Nanobody variants against an anti-sigma factor antagonist

The target is an anti-sigma factor antagonist from Mycobacteriales.

Target sequence: MTEQSGDPVTPTAFGIEKSQADHAVVLAVSGEVDMLTAPQLVEAIQTALAAGPPALIVDLSKVDFLASAGMTVLVTANAQVAPPTRFAVVADGPATSRPIKLMGIDSVFPLYRTLDSALSSLAGE

Starting nanobody, numbered sequentially along the chain: QLQLVESGGGLVQPGGSLRLSCEASGFTVGGAFMYWYRQAPGKQRELVAFIVGLGLTNYADSVKGRFTISRDNAKNTVYLQMNSLRPEDTAIYYCAKKEFEYGVLSDYWGKGTPVTVSS

Predicted complex (target, then binder):
């Protein structure tokens, strides 16, 4: 099924969009995060952290599937973040926050249901 | 068949040290999320530490600076070095492996090794 309707990538394709929101660099991840795609997420996170932003948010709102390999990336990213940079993950749903909670790592890094909640918290609330 | 066998628990005085071992079979520890949990009588089981990836570690606040998780991939074994032990560390310590694949959580537990810290 190959359709050209202004959507260059299907919803199941892995992608990362970098943007700036307030004081945070936001990496909006889409598609599936598994052993094949996790290295691209690692590279994006390392590049963003090297710039020394006040905050880095990994937004998983459009992720359809998060495997253990993707969760390893998130735990590793949190451990690599040095003050004053702050780190947070946005996830809400059965494809993302549920696996994170089932693996027992939901308390390892700041986890928010929405991007707005993450931005409010990182703004010093 | 996946198996996790803990050893090294025992009775120790406050301020003492113990090293717990978890020997794994049926999988390679280096590629897994490996955990130590503990459960004191009458309390909920709680996470103590985990190790994953290239040796990244994480600790519960109550044990940071006193406990060290490590692994030996050649022996397929995970360790928990426990220093400056306190009576509050008394619990059964469990080694665990967890993974999430194909929408399913799989977790595997050892039988546990008891640790008692008392004077």
């Amino acid at each position: 099924m190959t359709e050209q309707s202004g959507d260059p990538v299907t919803p199941t394709a892995f992608g990362i969009e970098k943007s700036q929101a307030d004081h945070a660099v936001v990496l909006a991840v889409s598609g599936e995060v598994d052993m094949l795609t996790a290295p691209q997420l690692v590279e994006a996170i390392q590049t963003a952290l090297a710039a020394g932003p006040p905050a880095l948010i990994v937004d998983l709102s459009k992720v359809d599937f998060l495997a253990s390999a993707g969760m390893t990336v998130l735990v590793t990213a949190n451990a690599q973040v040095a003050p004053p940079t702050r780190f947070a993950v946005v996830a809400d749903g059965p494809a993302t926050s549920r696996p994170i909670k089932l693996m027992g790592i939901d308390s390892v890094f700041p986890l928010y249901r929405t991007l707005d909640s993450a931005l409010s918290s990182l703004a010093g609330e | 068949q996946l198996q996790l066998v803990e050893s090294g628990g025992g009775l120790v005085q406050p301020g003492g040290s113990l090293r717990l071992s978890c020997e794994a079979s049926g999988f390679t520890v280096g590629g897994a999320f490996m955990y130590w949990y503990r459960q004191a009588p009458g309390k909920q089981r709680e996470l103590v530490a985990f190790i994953v990836g290239l040796g990244l570690t994480n600790y519960a606040d109550s044990v940071k600076g006193r406990f060290t998780i490590s692994r030996d991939n050649a022996k397929n074994t995970v360790y928990l070095q426990m220093n400056s032990l306190r009576p509050e560390d008394t619990a059964i310590y469990y080694c665990a492996k967890k993974e999430f694949e194909y929408g399913v959580l799989s977790d595997y537990w050892g039988k546990g090794t008891p640790v008692t810290v008392s004077s």

All structures and binding effects here are computational predictions, and none was measured experimentally.

The first variant carries V52E in the binder's CDR2, where Val52 rests against target Thr72. Incorporating V52E is predicted to reduce affinity, so the starting design remains the baseline. The variant cannot be placed reliably on the target, leaving its contacts unknown. A longer, charged side chain may fit poorly where a compact, nonpolar one sat.

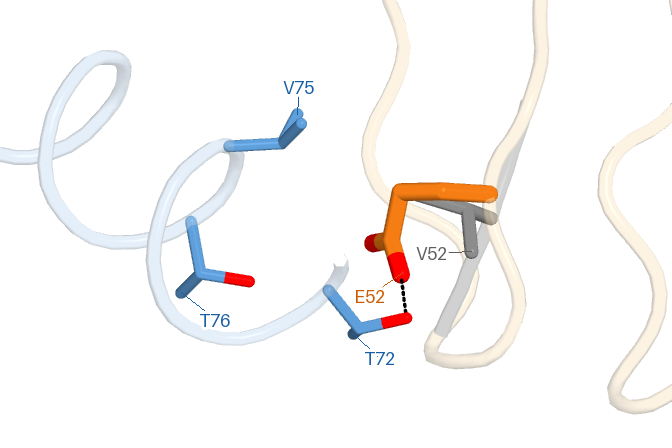
V52E beside target Thr72, Val75 and Thr76, with the old side chain gray, the new one orange and target residues blue. These views use one predicted model apiece and draw its polar contacts as dashes; the text follows the consensus of the predictions, so the two can differ.

G53F replaces the neighboring Gly53, which only grazes target Thr72. Against the target, this variant is predicted to perform worse than the baseline. Phe53 meets target Ser68, Ala69 and Thr72, and binder Leu54 also reaches Thr72. However, binder Phe100 loses its hydrogen bonds to target Ser68 and its contact with Met71, suggesting that the added bulk unseats CDR3.

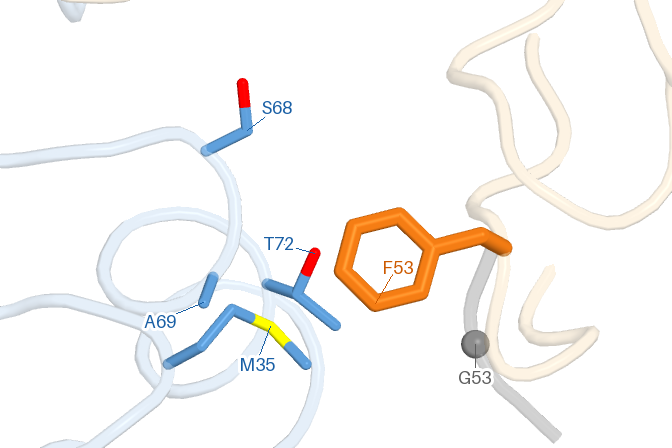
G53F with target Met35, Ser68, Ala69 and Thr72.

N58H changes Asn58, a CDR2 residue lying against target Val108. The computed verdict is that it stabilizes binding, and it enters the baseline. His58 touches the same valine, so the contacts alone do not explain the gain, although a flat ring may cover that nonpolar side chain better.

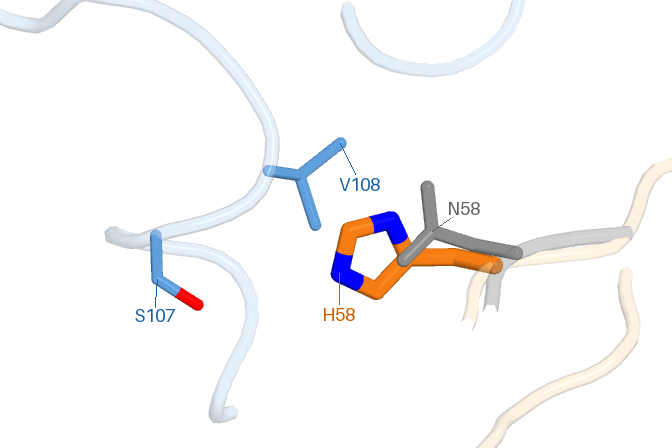
N58H with target Ser107 and Val108.

Y35I and V52N come together. Tyr35 in CDR1 touches target Met103 and hydrogen-bonds to its backbone, while binder Val52 now only brushes target Thr72 and Val75. Incorporating both is expected to reduce affinity greatly, and neither is kept. No dependable binding geometry emerges. Removing the aromatic ring, introducing a polar amide, or both could be responsible.

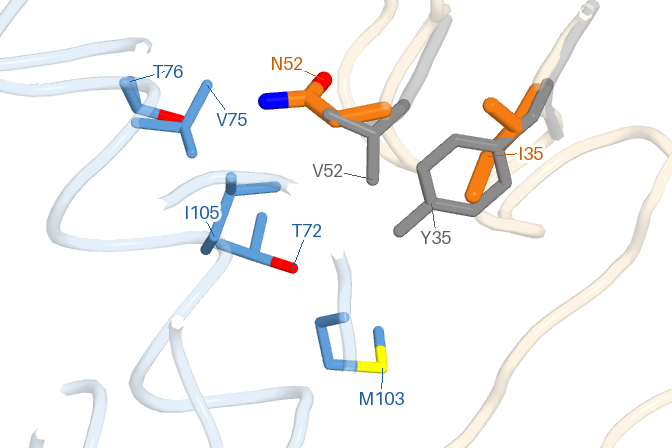
Y35I and V52N, laid onto the baseline pose, with target Thr72, Val75, Thr76, Met103 and Ile105.

The next variant combines H58N with K98F. Binder His58 contacts target Val108, and Lys98 in CDR3 lies against target Met103 while hydrogen-bonding to the backbone of Leu102. This variant is modelled to perform far worse than the baseline. Phe98 keeps the methionine contact but cannot supply the hydrogen bond, and Asn58 has no lasting partner. Either loss may contribute.

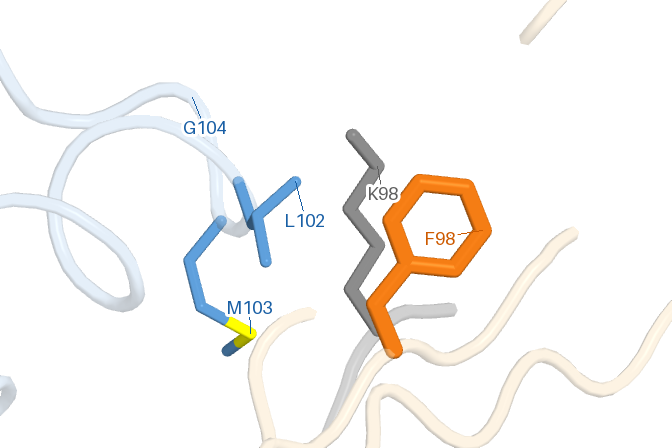
K98F with target Leu102, Met103 and Gly104.

V104E puts a charge in place of Val104, a CDR3 residue with no persistent target contact. The change is predicted to be neutral for binding and is not carried forward. Glu104 also stays clear of the target, which probably explains the tolerance.

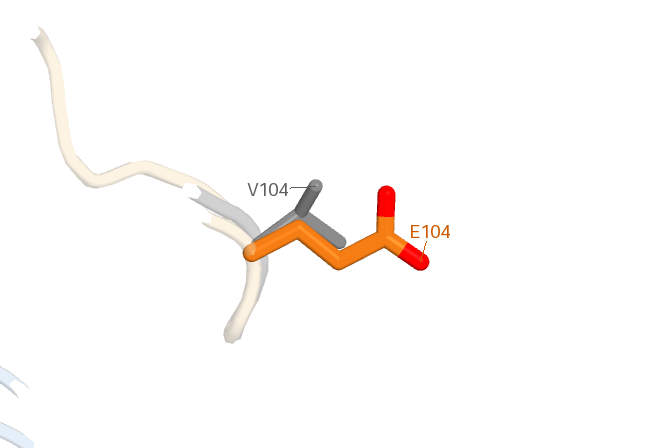
V104E, with no target residue near enough to draw.

L56I is paired with H58N. In CDR2, Leu56 spans target Val75, Thr76 and Ala79, and His58 meets target Val108. Incorporating the pair is predicted to boost affinity, making this the baseline. Ile56 touches Val75 and Ala79, Asn58 retains Val108, and binder Val52 settles against target Thr72. Since this design differs from the start only by L56I, the beta-branched side chain appears to suit the helical surface better than leucine.

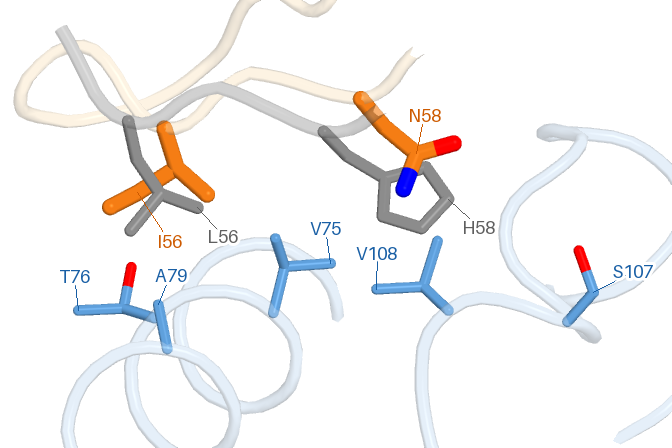
L56I and H58N with target Val75, Thr76, Ala79, Ser107 and Val108.

G53R replaces binder Gly53, which lightly touches target Thr72. Against the target, the variant is expected to perform worse than the baseline. The nanobody adopts a different pose, with Arg53 hydrogen-bonded to target Ser107. As with phenylalanine, a large side chain here seems hard to accommodate without disturbing the interface.

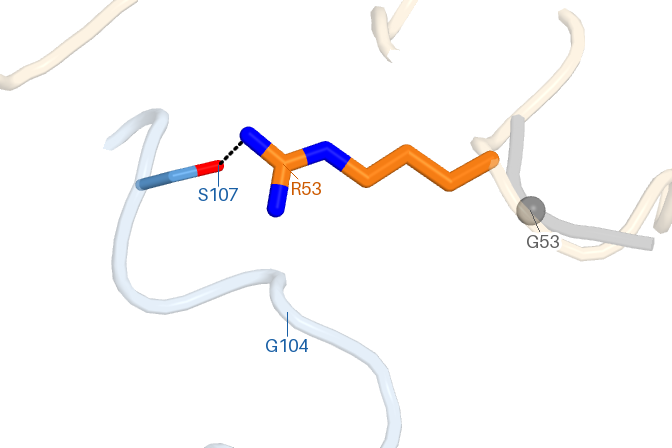
G53R with target Gly104 and Ser107, the old binder laid onto the new pose.

F100S and E101S alter CDR3. Phe100 hydrogen-bonds through its backbone to target Ser68 and nestles among Met71, Pro99, Leu102 and Met103, whereas binder Glu101 only skims target Phe65, Ala67 and Ser68. The computed verdict is strongly destabilizing for binding, and the pair is dropped. The variant has no reliable placement. Serine could hardly fill the phenylalanine's hydrophobic site, though the effects of the two mutations cannot be separated.

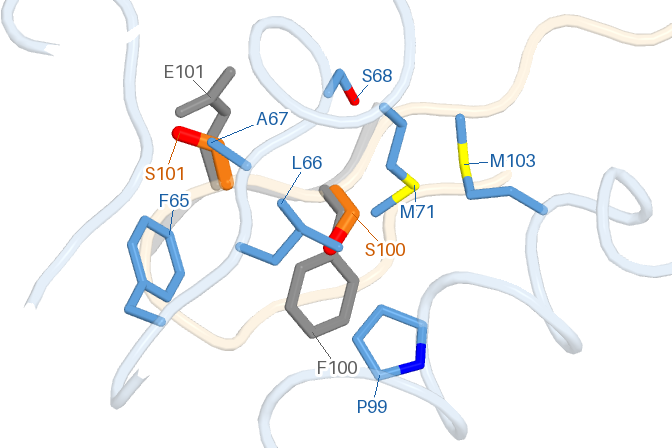
F100S and E101S with target Phe65, Leu66, Ala67, Ser68, Met71, Pro99 and Met103.

Y35F and Y102V replace two binder tyrosines. Tyr35 touches target Met103 and bonds to its backbone, while Tyr102 in CDR3 grazes target Phe65. Incorporating both is predicted to leave affinity about the same, and the baseline stands. Phe35 gives up the hydrogen bond and meets target Ile105, binder Phe33 gains target Val75, and binder Val102 remains peripheral. An aromatic ring at position 35 may therefore matter more than its hydroxyl.

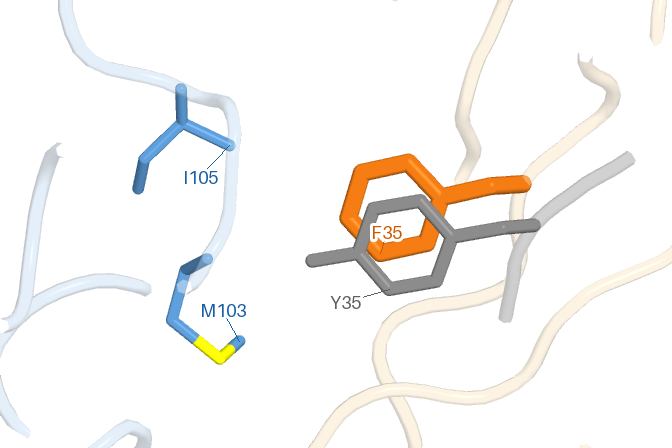
Y35F with target Met103 and Ile105.

N58H now enters the Ile56 background, where binder Asn58 contacts target Val108. This variant is predicted to perform better than the baseline and replaces it. His58 keeps the same partner, and binder Phe33 gains contact with target Val75. Histidine may seat this side of the interface more snugly.

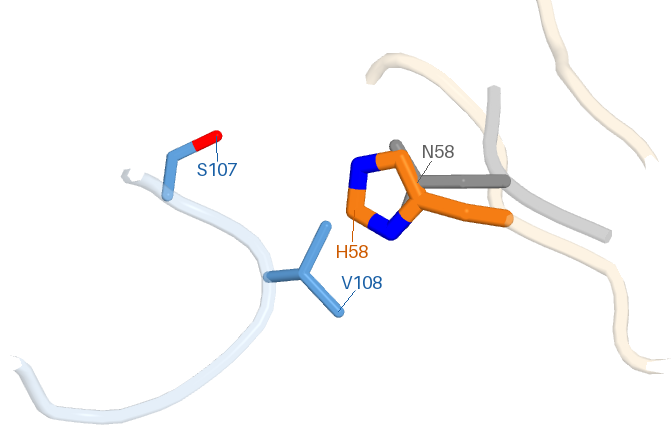
N58H beside target Ser107 and Val108.

F33Y adds a hydroxyl to Phe33 in CDR1, which touches target Met71, Thr72, Val75, Met103 and Ile105. The mutation is computed to destabilize binding and is set aside. Tyr33 hydrogen-bonds to both the backbone and side chain of Thr72 but loses Met71 and Val75. Binder Phe50 and Val52 also lose their contacts with target Val75 and Thr72, respectively. The new bonds apparently do not repay the lost packing.

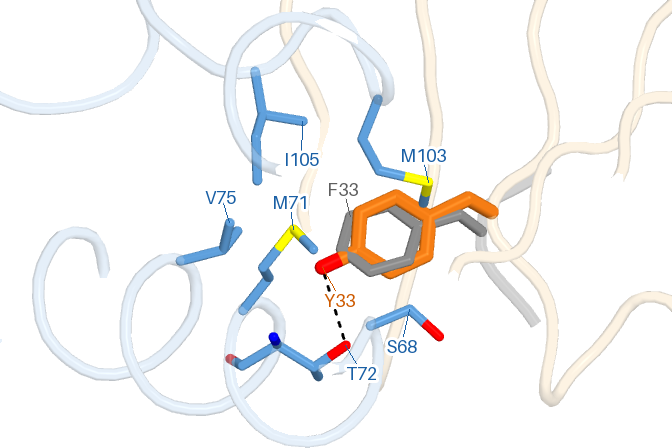
F33Y with target Ser68, Met71, Thr72, Val75, Met103 and Ile105.

L54E and I56V both fall in CDR2. Leu54 has no consistent partner, while Ile56 now lies along target Val75, Thr76 and Ala79. Incorporating the pair is expected to boost affinity, and both join the baseline. Glu54 stays off the target and Val56 retains only Thr76, so the contacts do not explain the gain, and neither mutation can be credited alone.

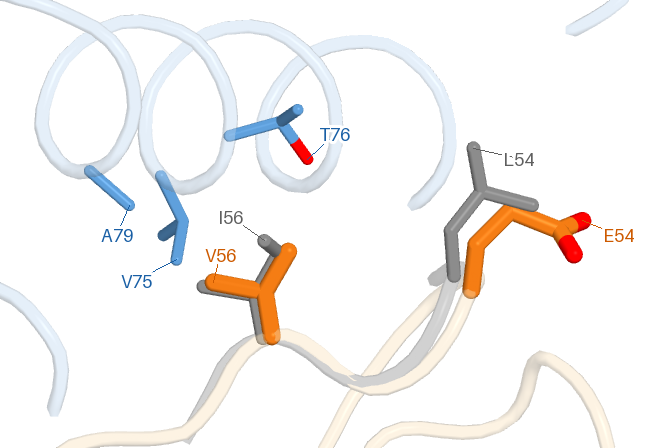
I56V and L54E with target Val75, Thr76 and Ala79.

Y35V is combined with E99Q. Binder Tyr35 bonds to the backbone of target Met103, and Glu99 in CDR3 brushes target Ser68 and Met103. The variant is modelled to perform far worse than the baseline. Val35 makes no lasting contact and Gln99 remains marginal. Binder Leu105 gains target Met103, but binder Phe33 loses target Met71, Thr72 and Val75. The ring at position 35 may help position Phe33, although E99Q could also contribute.

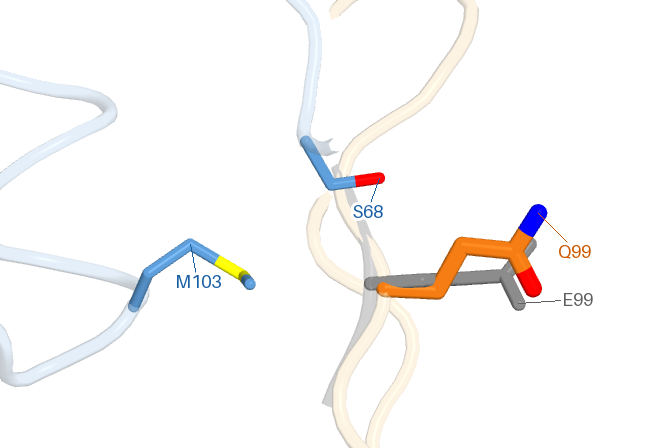
E99Q with target Ser68 and Met103.

Y35L and E99G change the same binder residues, the tyrosine bonded to target Met103 and the glutamate skimming target Ser68 and Met103. The predicted verdict is strongly destabilizing for binding, and neither is retained. Leu35 fails to engage the target, Gly99 only grazes it, and binder Phe100 loses a hydrogen bond to target Ser68. Leucine may be a poor substitute for a ring, and glycine may loosen CDR3.

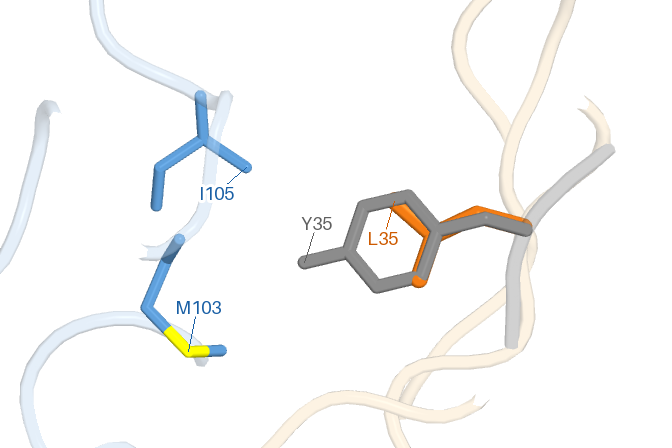
Y35L with target Met103 and Ile105.

F33Y is next applied to the Glu54 and Val56 background, where binder Phe33 still contacts target Met71, Thr72, Val75, Met103 and Ile105. Incorporating it is predicted to reduce affinity, so phenylalanine stays. Tyr33 again hydrogen-bonds to Thr72, this time losing Met71, Val75 and Ile105. Satisfying the hydroxyl probably draws the ring away from its nonpolar partners.

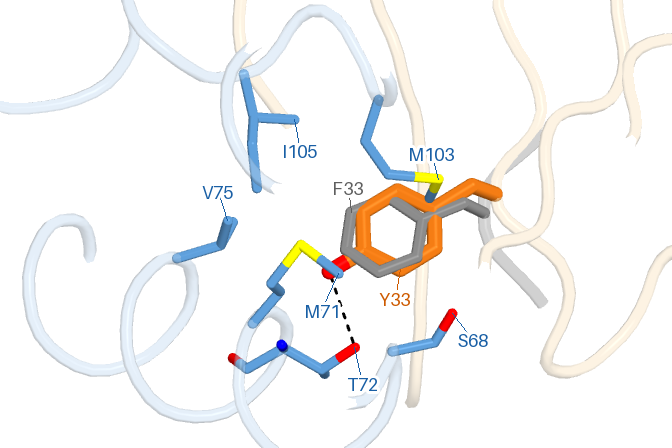
F33Y among target Ser68, Met71, Thr72, Val75, Met103 and Ile105.

F33V replaces binder Phe33 with a smaller hydrophobic residue over that same target patch. This variant is expected to perform far worse than the baseline. Val33 only just reaches target Thr72 and Met103. Binder Val56 gains target Ala79, but binder Lys98 loses its bond to target Leu102. Nonpolar character evidently needs to come with sufficient size here.

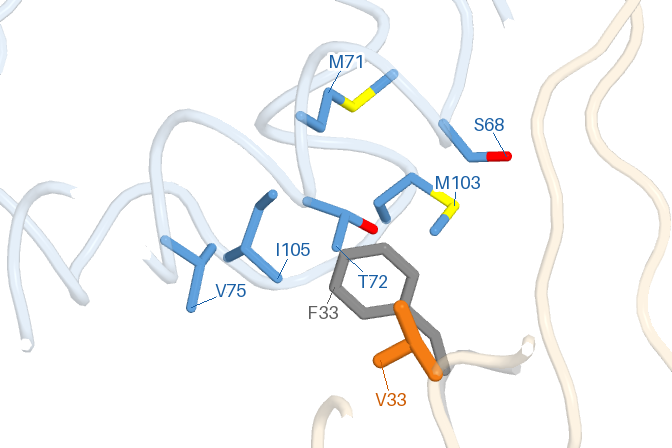
F33V with target Ser68, Met71, Thr72, Val75, Met103 and Ile105.

V52L lengthens binder Val52, which rests on target Thr72. The mutation is computed to destabilize binding greatly and is discarded. Leu52 contacts target Val75 instead, while binder Phe33 loses that valine and picks up target Ser68. The longer side chain seems to crowd the ring out of position.

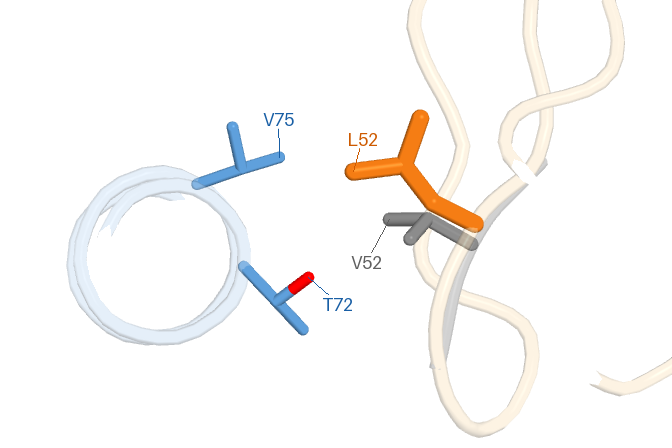
V52L with target Thr72 and Val75.

The best design overall carries L54E, L56V and N58H relative to the start. It is predicted to bind far better than the starting nanobody, with a confidently modelled interface.

Final sequence: QLQLVESGGGLVQPGGSLRLSCEASGFTVGGAFMYWYRQAPGKQRELVAFIVGEGVTHYADSVKGRFTISRDNAKNTVYLQMNSLRPEDTAIYYCAKKEFEYGVLSDYWGKGTPVTVSS

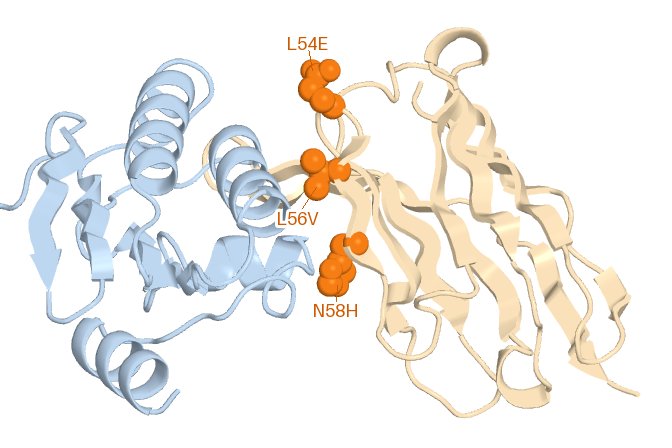
The final complex, with the target pale blue, the binder pale orange and side chains that differ from the start as orange spheres.

The predictions favor a binder that covers the target's hydrophobic, largely helical surface with aromatic rings. Binder Phe33 spans target Met71, Thr72, Val75, Met103 and Ile105, and binder Phe50 covers target Val75, Ile105 and Val108. Binder Phe100 sits among target Met71, Pro99, Leu102 and Met103, with its backbone bonded to Ser68. The binder's Tyr35 and Lys98 bond to the target backbone at Met103 and Leu102, respectively, and its Leu105 also touches that leucine. Position 35 appears to need a ring, either tyrosine or phenylalanine.

In CDR2, the predictions favor valine at 52, glycine at 53, a beta-branched residue at 56 and histidine at 58. Glutamate is tolerated at binder positions 54 and 104, which lie off the interface. The changes to avoid are a hydroxyl or a small side chain at 33, length or polarity at 52, and bulk at 53. Aliphatic residues at 35 and replacements of Lys98, Glu99 or Phe100 also look unfavorable, although that evidence comes only from paired mutations.